Interviewer: The target is a Xanthomonadaceae transcriptional regulator with an XRE-family HTH domain: MEDMAARIRIARLRAEMTQSQLAGRIGVTRSAVANWEISTRPKPNVANLVSIAIETNVSFEWLALGRGDIELKV

The starting binder is a nanobody, numbered sequentially along its chain: QVQLAETGGGLVQPGGARTLSCAASESNVEFYAFGWYRQAPGKPRELVAEIGLSGKTHYGDSLKGRFTISRDNAANTVNLQMNNLAPEDTALYYCNAFKYTRRDVYEYWGQGTQVTVSS

This is the structural model for those sequences.
């Protein structure tokens, strides 16, 4: 079972983005994205987490909670 | 299930070079995204390099282009070439792999290999 940091990294990698590209798309620093992807560092607030889900085209429920499918259902 | 084994660590002089290898227990490394991380005493673990399923690479900010990650499908390894090593590069270096399906993400870590840079 993975944690939210791992799910954020996977979402970014599936979208084929660098940390800088994701940061630019959601309006945060690259360092913020890097920290979110480390299990022992602070996690994004809800607004940033929603933005990550949108920009990487993953389910918010999966990203936030680890529940359900990674991709949005059709 | 993959198991990861890092090799290539050890003592190296400042300015030196070293290649770390991460051997996967399965012959299908092309189905995983890989990363190298490092953790120095008293510091948080940080991303050093990553290589995705498409082969796209990304590196941590503090490396100044000194490190190169590559995948060798024939050898079933993911390698980290480190050049111009400095004392601040001293750390335990971990190999990490991700595999994902429609629902699930699987994460694997190696045991780590120590790189120590000293005069």

Designer: All structures and binding effects here are computed predictions, not measurements.

Interviewer: What happens with the binder replacements tyrosine 100 to phenylalanine and aspartate 104 to glutamate, both in CDR3?

Designer: The calculation disfavors the pair. Neither design has a reliable pose, so contacts cannot say why. The starting sequence remains the template, meaning the best design so far.

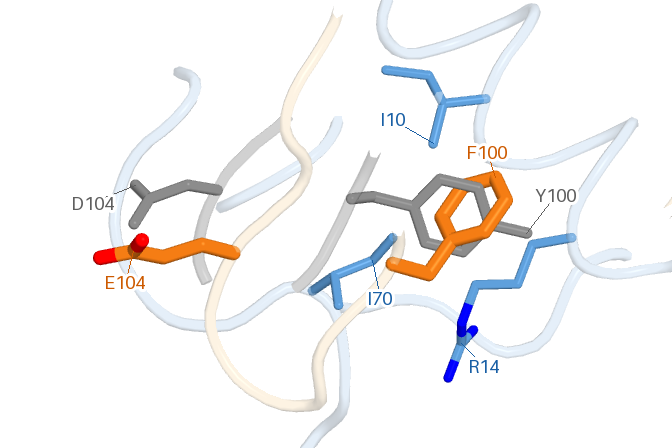
Tyrosine 100 to phenylalanine and aspartate 104 to glutamate, with old side chains gray, new ones orange, and target Ile10, Arg14 and Ile70 blue. These views use one predicted model apiece and draw its polar contacts as dashes; the discussion ignores those that don't recur across predictions.

Interviewer: And glycine 52 to phenylalanine, in CDR2?

Designer: The predicted effect is positive. A defined pose emerges, with the ring against target Leu13 and Glu16. It probably supplies packing surface that glycine lacks. This mutant becomes the template.

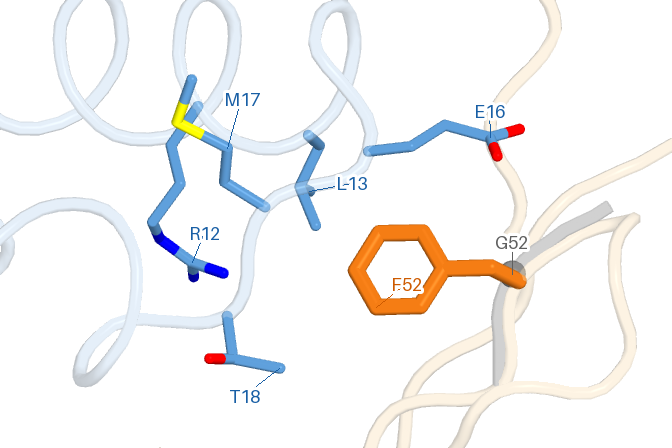
Glycine 52 to phenylalanine, the old binder overlaid on the new pose, with target Arg12, Leu13, Glu16, Met17 and Thr18.

Interviewer: What about glutamate 50 to aspartate with lysine 56 to asparagine, in CDR2?

Designer: The calculation strongly disfavors them. In the template, Glu50 forms a salt bridge with target Arg12, and Lys56 hydrogen-bonds to target Gln21 and the Glu16 backbone. The mutant has no dependable pose. Shorter side chains may not reach those partners, though either replacement could be responsible.

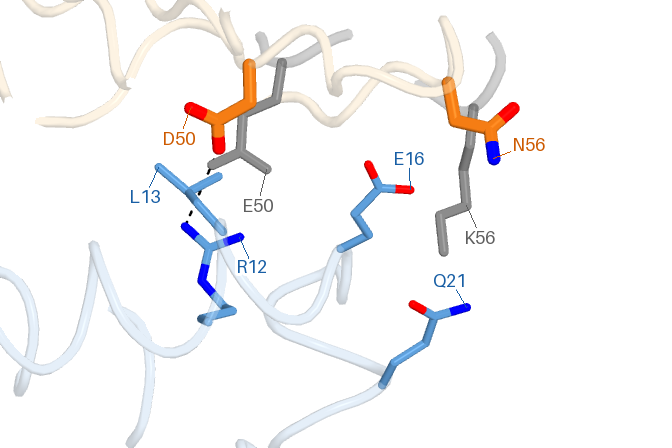
Glutamate 50 to aspartate and lysine 56 to asparagine, with target Arg12, Leu13, Glu16 and Gln21.

Interviewer: How does tyrosine 100 to phenylalanine fare alone?

Designer: Its predicted effect is negative. Tyr100 rests against target Arg14, and with phenylalanine the binder's placement becomes uncertain. That packing alone doesn't explain why removing a hydroxyl matters.

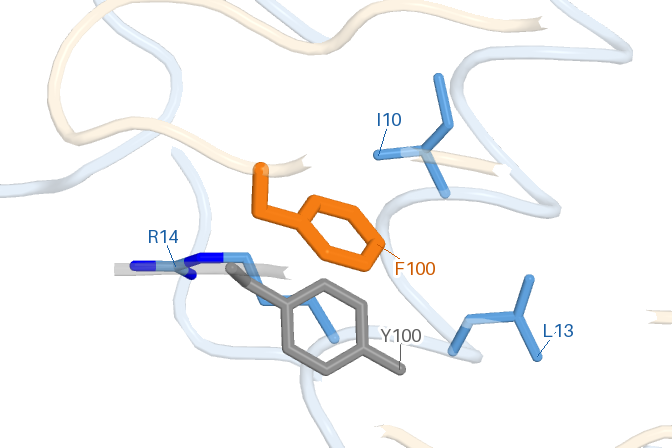
Tyrosine 100 to phenylalanine, with target Ile10, Leu13 and Arg14.

Interviewer: And tyrosine 100 to proline?

Designer: The predicted effect is about neutral. Proline also lies against target Arg14, so this contact apparently needs neither an aromatic ring nor a hydroxyl. The template keeps tyrosine.

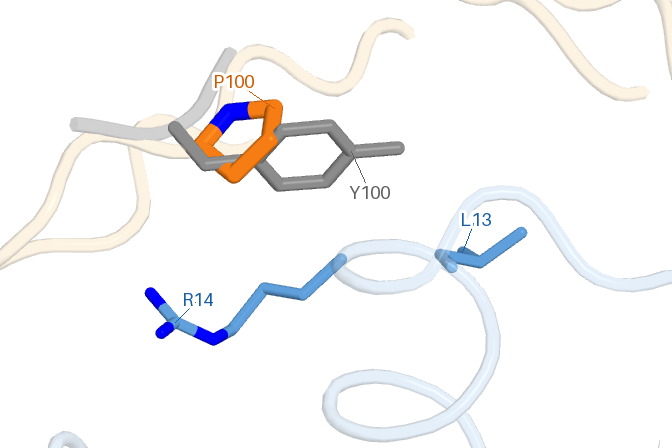
Tyrosine 100 to proline, with target Leu13 and Arg14.

Interviewer: What of lysine 56 to methionine with valine 105 to aspartate?

Designer: This mutant is disfavored by the calculation and cannot be placed reliably. Methionine cannot donate lysine's side-chain hydrogen bonds, and aspartate puts a charge where Val105, in CDR3, meets the target's nonpolar Ile10. Either could account for the loss.

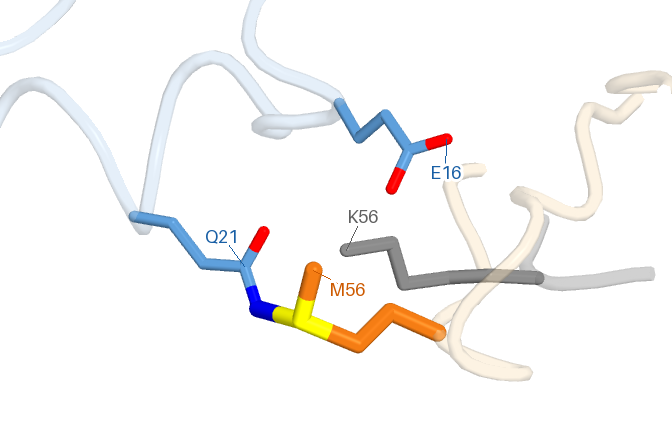
Lysine 56 to methionine, with target Glu16 and Gln21.

Interviewer: What does phenylalanine 52 to arginine do?

Designer: It has a strongly negative predicted effect. The ring's packing against target Leu13 and Glu16 gives way to an uncertain pose. Although Glu16 is acidic, a flexible, charged chain seems a poor substitute for a phenyl ring.

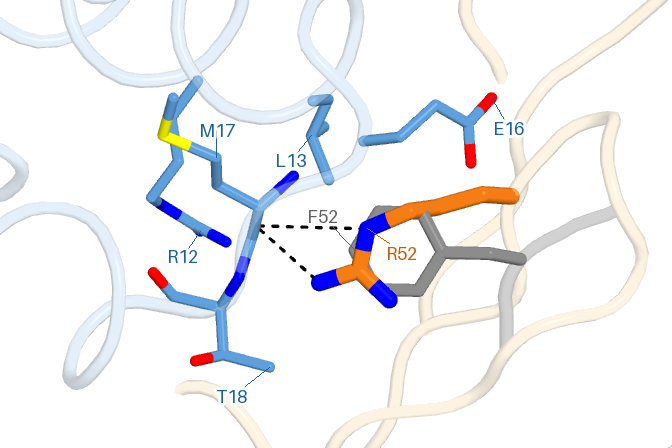
Phenylalanine 52 to arginine, with target Arg12, Leu13, Glu16, Met17 and Thr18.

Interviewer: And tyrosine 100 to leucine?

Designer: The calculation disfavors it. Where tyrosine leans on target Arg14, leucine yields no settled pose. Since proline is tolerated and phenylalanine is not, neither size nor hydrophobicity gives a simple explanation.

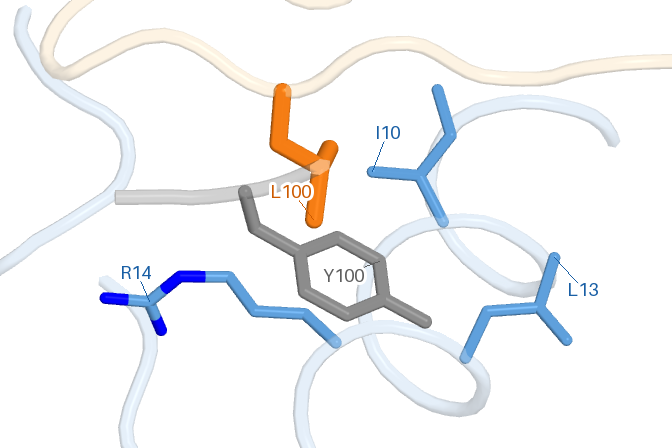
Tyrosine 100 to leucine, with target Ile10, Leu13 and Arg14.

Interviewer: How about phenylalanine 52 to tryptophan?

Designer: The predicted effect is negative. Tryptophan touches target Glu16, Met17 and Thr18 but leaves Leu13, which binder Glu50 now contacts. Binder Ser54 gains a backbone hydrogen bond to target Glu16, but Lys56 loses its hydrogen bonds, and the binder's Tyr59 backbone releases target Arg30. The larger ring seems to disturb its neighbors.

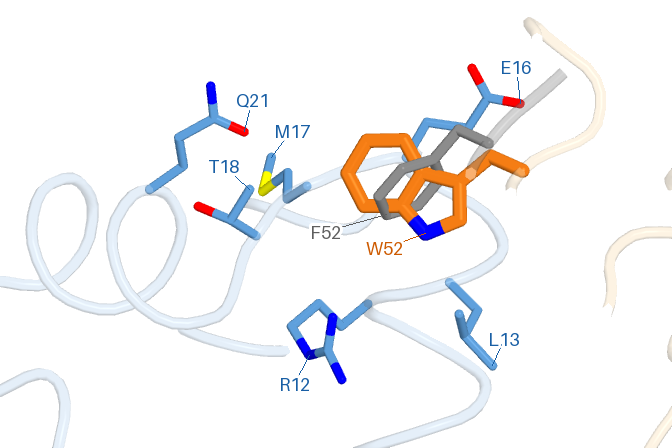
Phenylalanine 52 to tryptophan, with target Arg12, Leu13, Glu16, Met17, Thr18 and Gln21.

Interviewer: And phenylalanine 52 to lysine?

Designer: Lysine is disfavored by the calculation. Without the ring against target Leu13 and Glu16, the pose is unresolved. As with arginine, positive charge apparently cannot make up for lost packing.

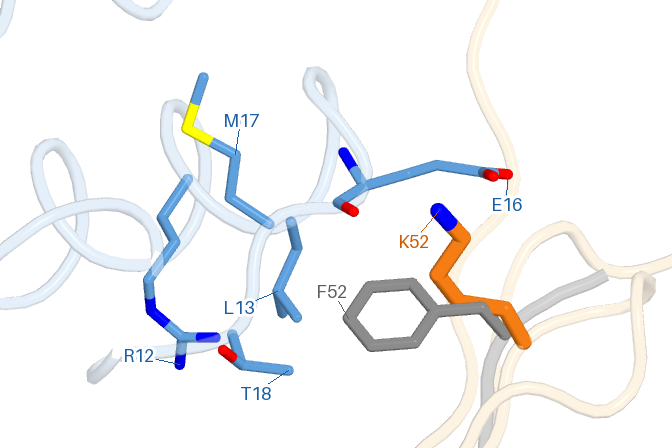
Phenylalanine 52 to lysine, overlaid on the template's pose, with target Arg12, Leu13, Glu16, Met17 and Thr18.

Interviewer: What comes of tyrosine 100 to tryptophan?

Designer: The prediction is essentially unchanged. Tryptophan keeps the contact with target Arg14. Binder Tyr37 and Asn96 gain hydrogen bonds to target Arg9, as does the Ser54 backbone to target Glu16. However, binder Pro44 parts from target Ile38, and Tyr59 from target Arg30. These shifts may cancel, and the template stays.

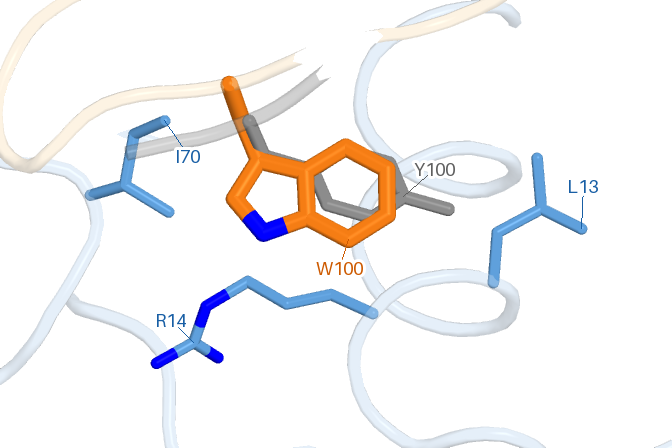
Tyrosine 100 to tryptophan, the old binder overlaid on the new pose, with target Leu13, Arg14 and Ile70.

Interviewer: And histidine 58 to tyrosine, in CDR2?

Designer: That has a negative predicted effect. His58 sits against target Thr18 and Gln19, hydrogen-bonding to the Gln19 backbone and to Arg30. With tyrosine the placement is doubtful, perhaps because the longer ring cannot reproduce that polar geometry.

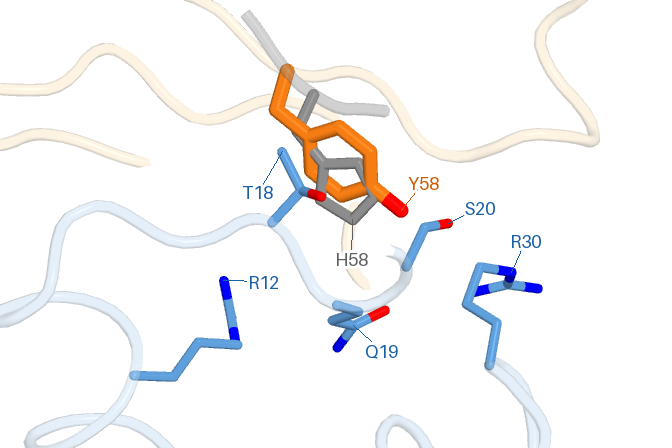
Histidine 58 to tyrosine, with target Arg12, Thr18, Gln19, Ser20 and Arg30.

Interviewer: What about lysine 56 to tyrosine?

Designer: It is strongly disfavored by the calculation. Lysine's hydrogen bonds to target Glu16 and Gln21 give way to an undefined pose. A rigid ring probably cannot position a donor as lysine's flexible chain does.

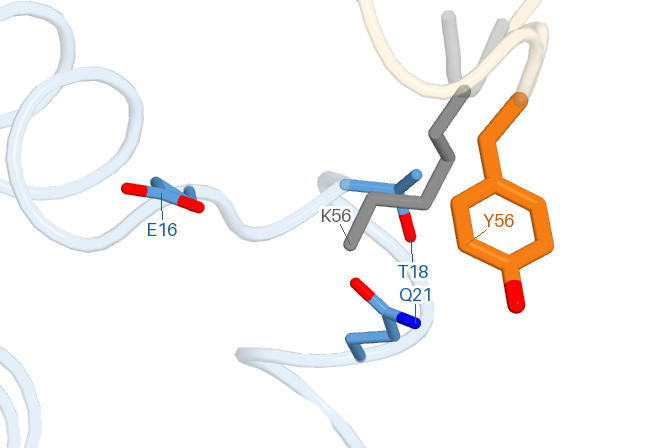
Lysine 56 to tyrosine, with target Glu16, Thr18 and Gln21.

Interviewer: And glutamate 50 to arginine?

Designer: The predicted effect is strongly negative. Target Arg12 loses its salt-bridge partner, and no reliable pose remains. Repulsion between the arginines is a likely contributor.

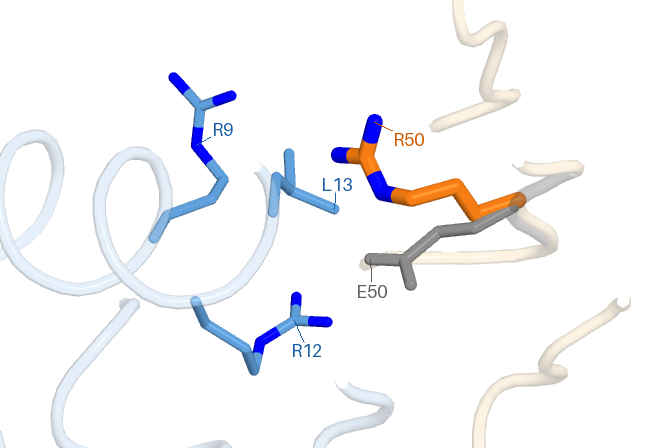
Glutamate 50 to arginine, overlaid on the template's pose, with target Arg9, Arg12 and Leu13.

Interviewer: How does glutamate 107 to aspartate, in CDR3, fare?

Designer: The calculation strongly favors it, making it the template. Both acids form a salt bridge with target Arg9, but glutamate also lies near target Glu2. The shorter aspartate plausibly keeps the attraction while escaping that repulsion. Elsewhere, binder Asn96 and Tyr100 gain hydrogen bonds to target Arg9 and Glu16 respectively, and Lys56 settles against target Gln21, while the Tyr59 backbone loses its bond to target Arg30.

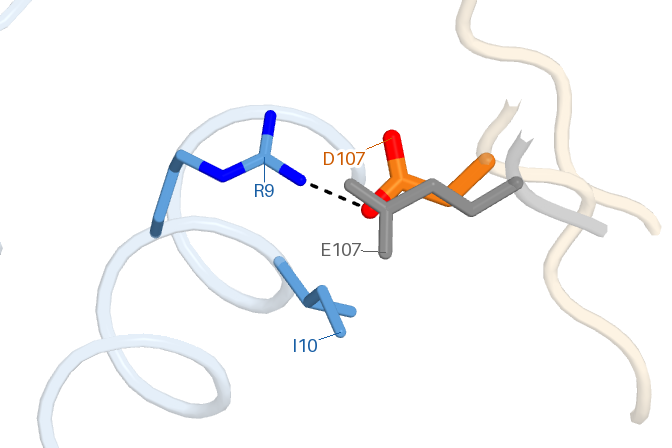
Glutamate 107 to aspartate, with target Arg9 and Ile10.

Interviewer: And phenylalanine 98 to tryptophan, in CDR3?

Designer: The predicted effect is large and negative. Phe98 spans Ile10, Leu13 and Arg14 on a target helix, whereas tryptophan retains only Leu13. Binder Phe52 also loses target Met17 and Thr18, and Lys56 its packing on target Gln21, though Tyr37 gains a hydrogen bond to target Arg9. The bulkier ring may keep the binder from seating closely.

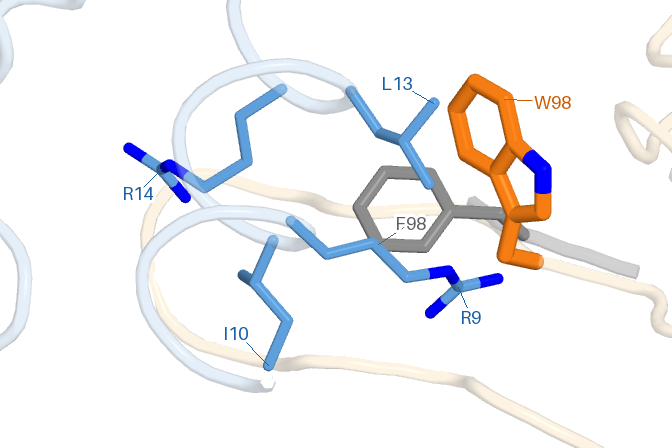
Phenylalanine 98 to tryptophan, with target Arg9, Ile10, Leu13 and Arg14.

Interviewer: What about leucine 53 to alanine in CDR2, with aspartate 104 to arginine in CDR3?

Designer: The pair is favored by the calculation and joins the template. Neither position holds a steady target contact before or after. Binder Tyr100 and Arg103 now meet target Glu71, Tyr100 with a hydrogen bond. Meanwhile Tyr100 gives up hydrogen bonds to target Glu16 and the Arg14 backbone, and binder Arg102 loses its backbone bond to Arg14. The benefit looks indirect and cannot be assigned to either replacement.

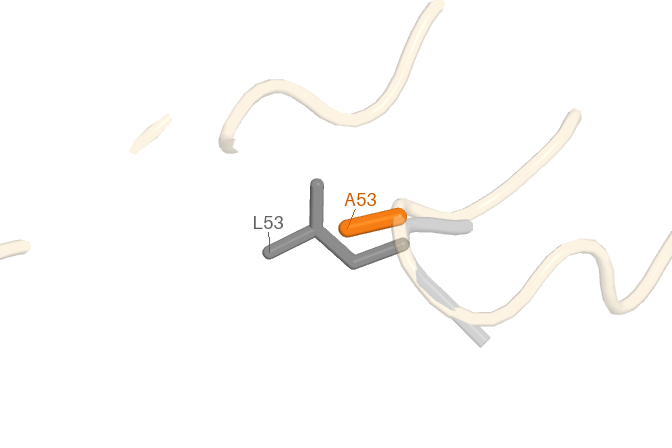
Leucine 53 to alanine, with no target residue near enough to draw.

Interviewer: And phenylalanine 52 to tyrosine with tyrosine 59 to valine, in CDR2?

Designer: The calculation strongly disfavors this mutant. In the current template, Phe52 covers target Leu13, Glu16, Met17 and Thr18. Tyrosine hydrogen-bonds to the Met17 backbone but packs only against Thr18. Binder Lys56 loses target Thr18 and its hydrogen bond to Gln21, and binder His58 loses its packing on target Gln19. The hydroxyl may displace the ring, but Val59 could also matter, although neither residue at 59 steadily touches the target.

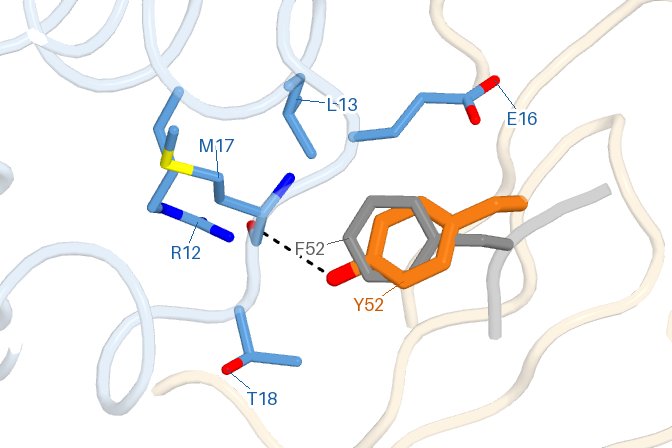
Phenylalanine 52 to tyrosine, with target Arg12, Leu13, Glu16, Met17 and Thr18.

Interviewer: Which design is best overall?

Designer: The one combining glycine 52 to phenylalanine, leucine 53 to alanine, aspartate 104 to arginine and glutamate 107 to aspartate. The calculation strongly favors it over the start and models its interface with confidence. Its sequence is: QVQLAETGGGLVQPGGARTLSCAASESNVEFYAFGWYRQAPGKPRELVAEIFASGKTHYGDSLKGRFTISRDNAANTVNLQMNNLAPEDTALYYCNAFKYTRRRVYDYWGQGTQVTVSS

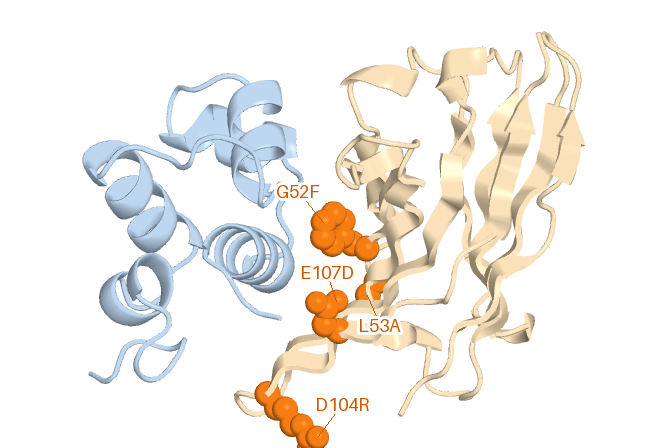
The final complex, with the target pale blue, the binder pale orange, and side chains that differ from the start as orange spheres.

Interviewer: What does this target want from a binder?

Designer: The predictions favor acids facing its helical arginines: Glu50 for target Arg12, and the short Asp107 for target Arg9. They favor phenylalanine at binder positions 52 and 98, around target Leu13, and the hydrogen-bonding Lys56 and His58 along the target's stretch from Glu16 to Gln21. Ala53 and Arg104 are favored as a pair.

In the final model, binder Val105 covers target Ile10, while Tyr100 reaches target Arg14, Ile70 and Glu71. Binder Asp61 and Arg103 form salt bridges with target Arg30 and Glu71, and binder Tyr37, Asn96 and Trp109 surround target Arg9, though no replacement tests these last five positions.

The predictions argue against positive charge at 50 or 52, tryptophan at 52 or 98, and tyrosine at 56 or 58. At 100, an earlier template tolerates proline and tryptophan, while phenylalanine and leucine are disfavored.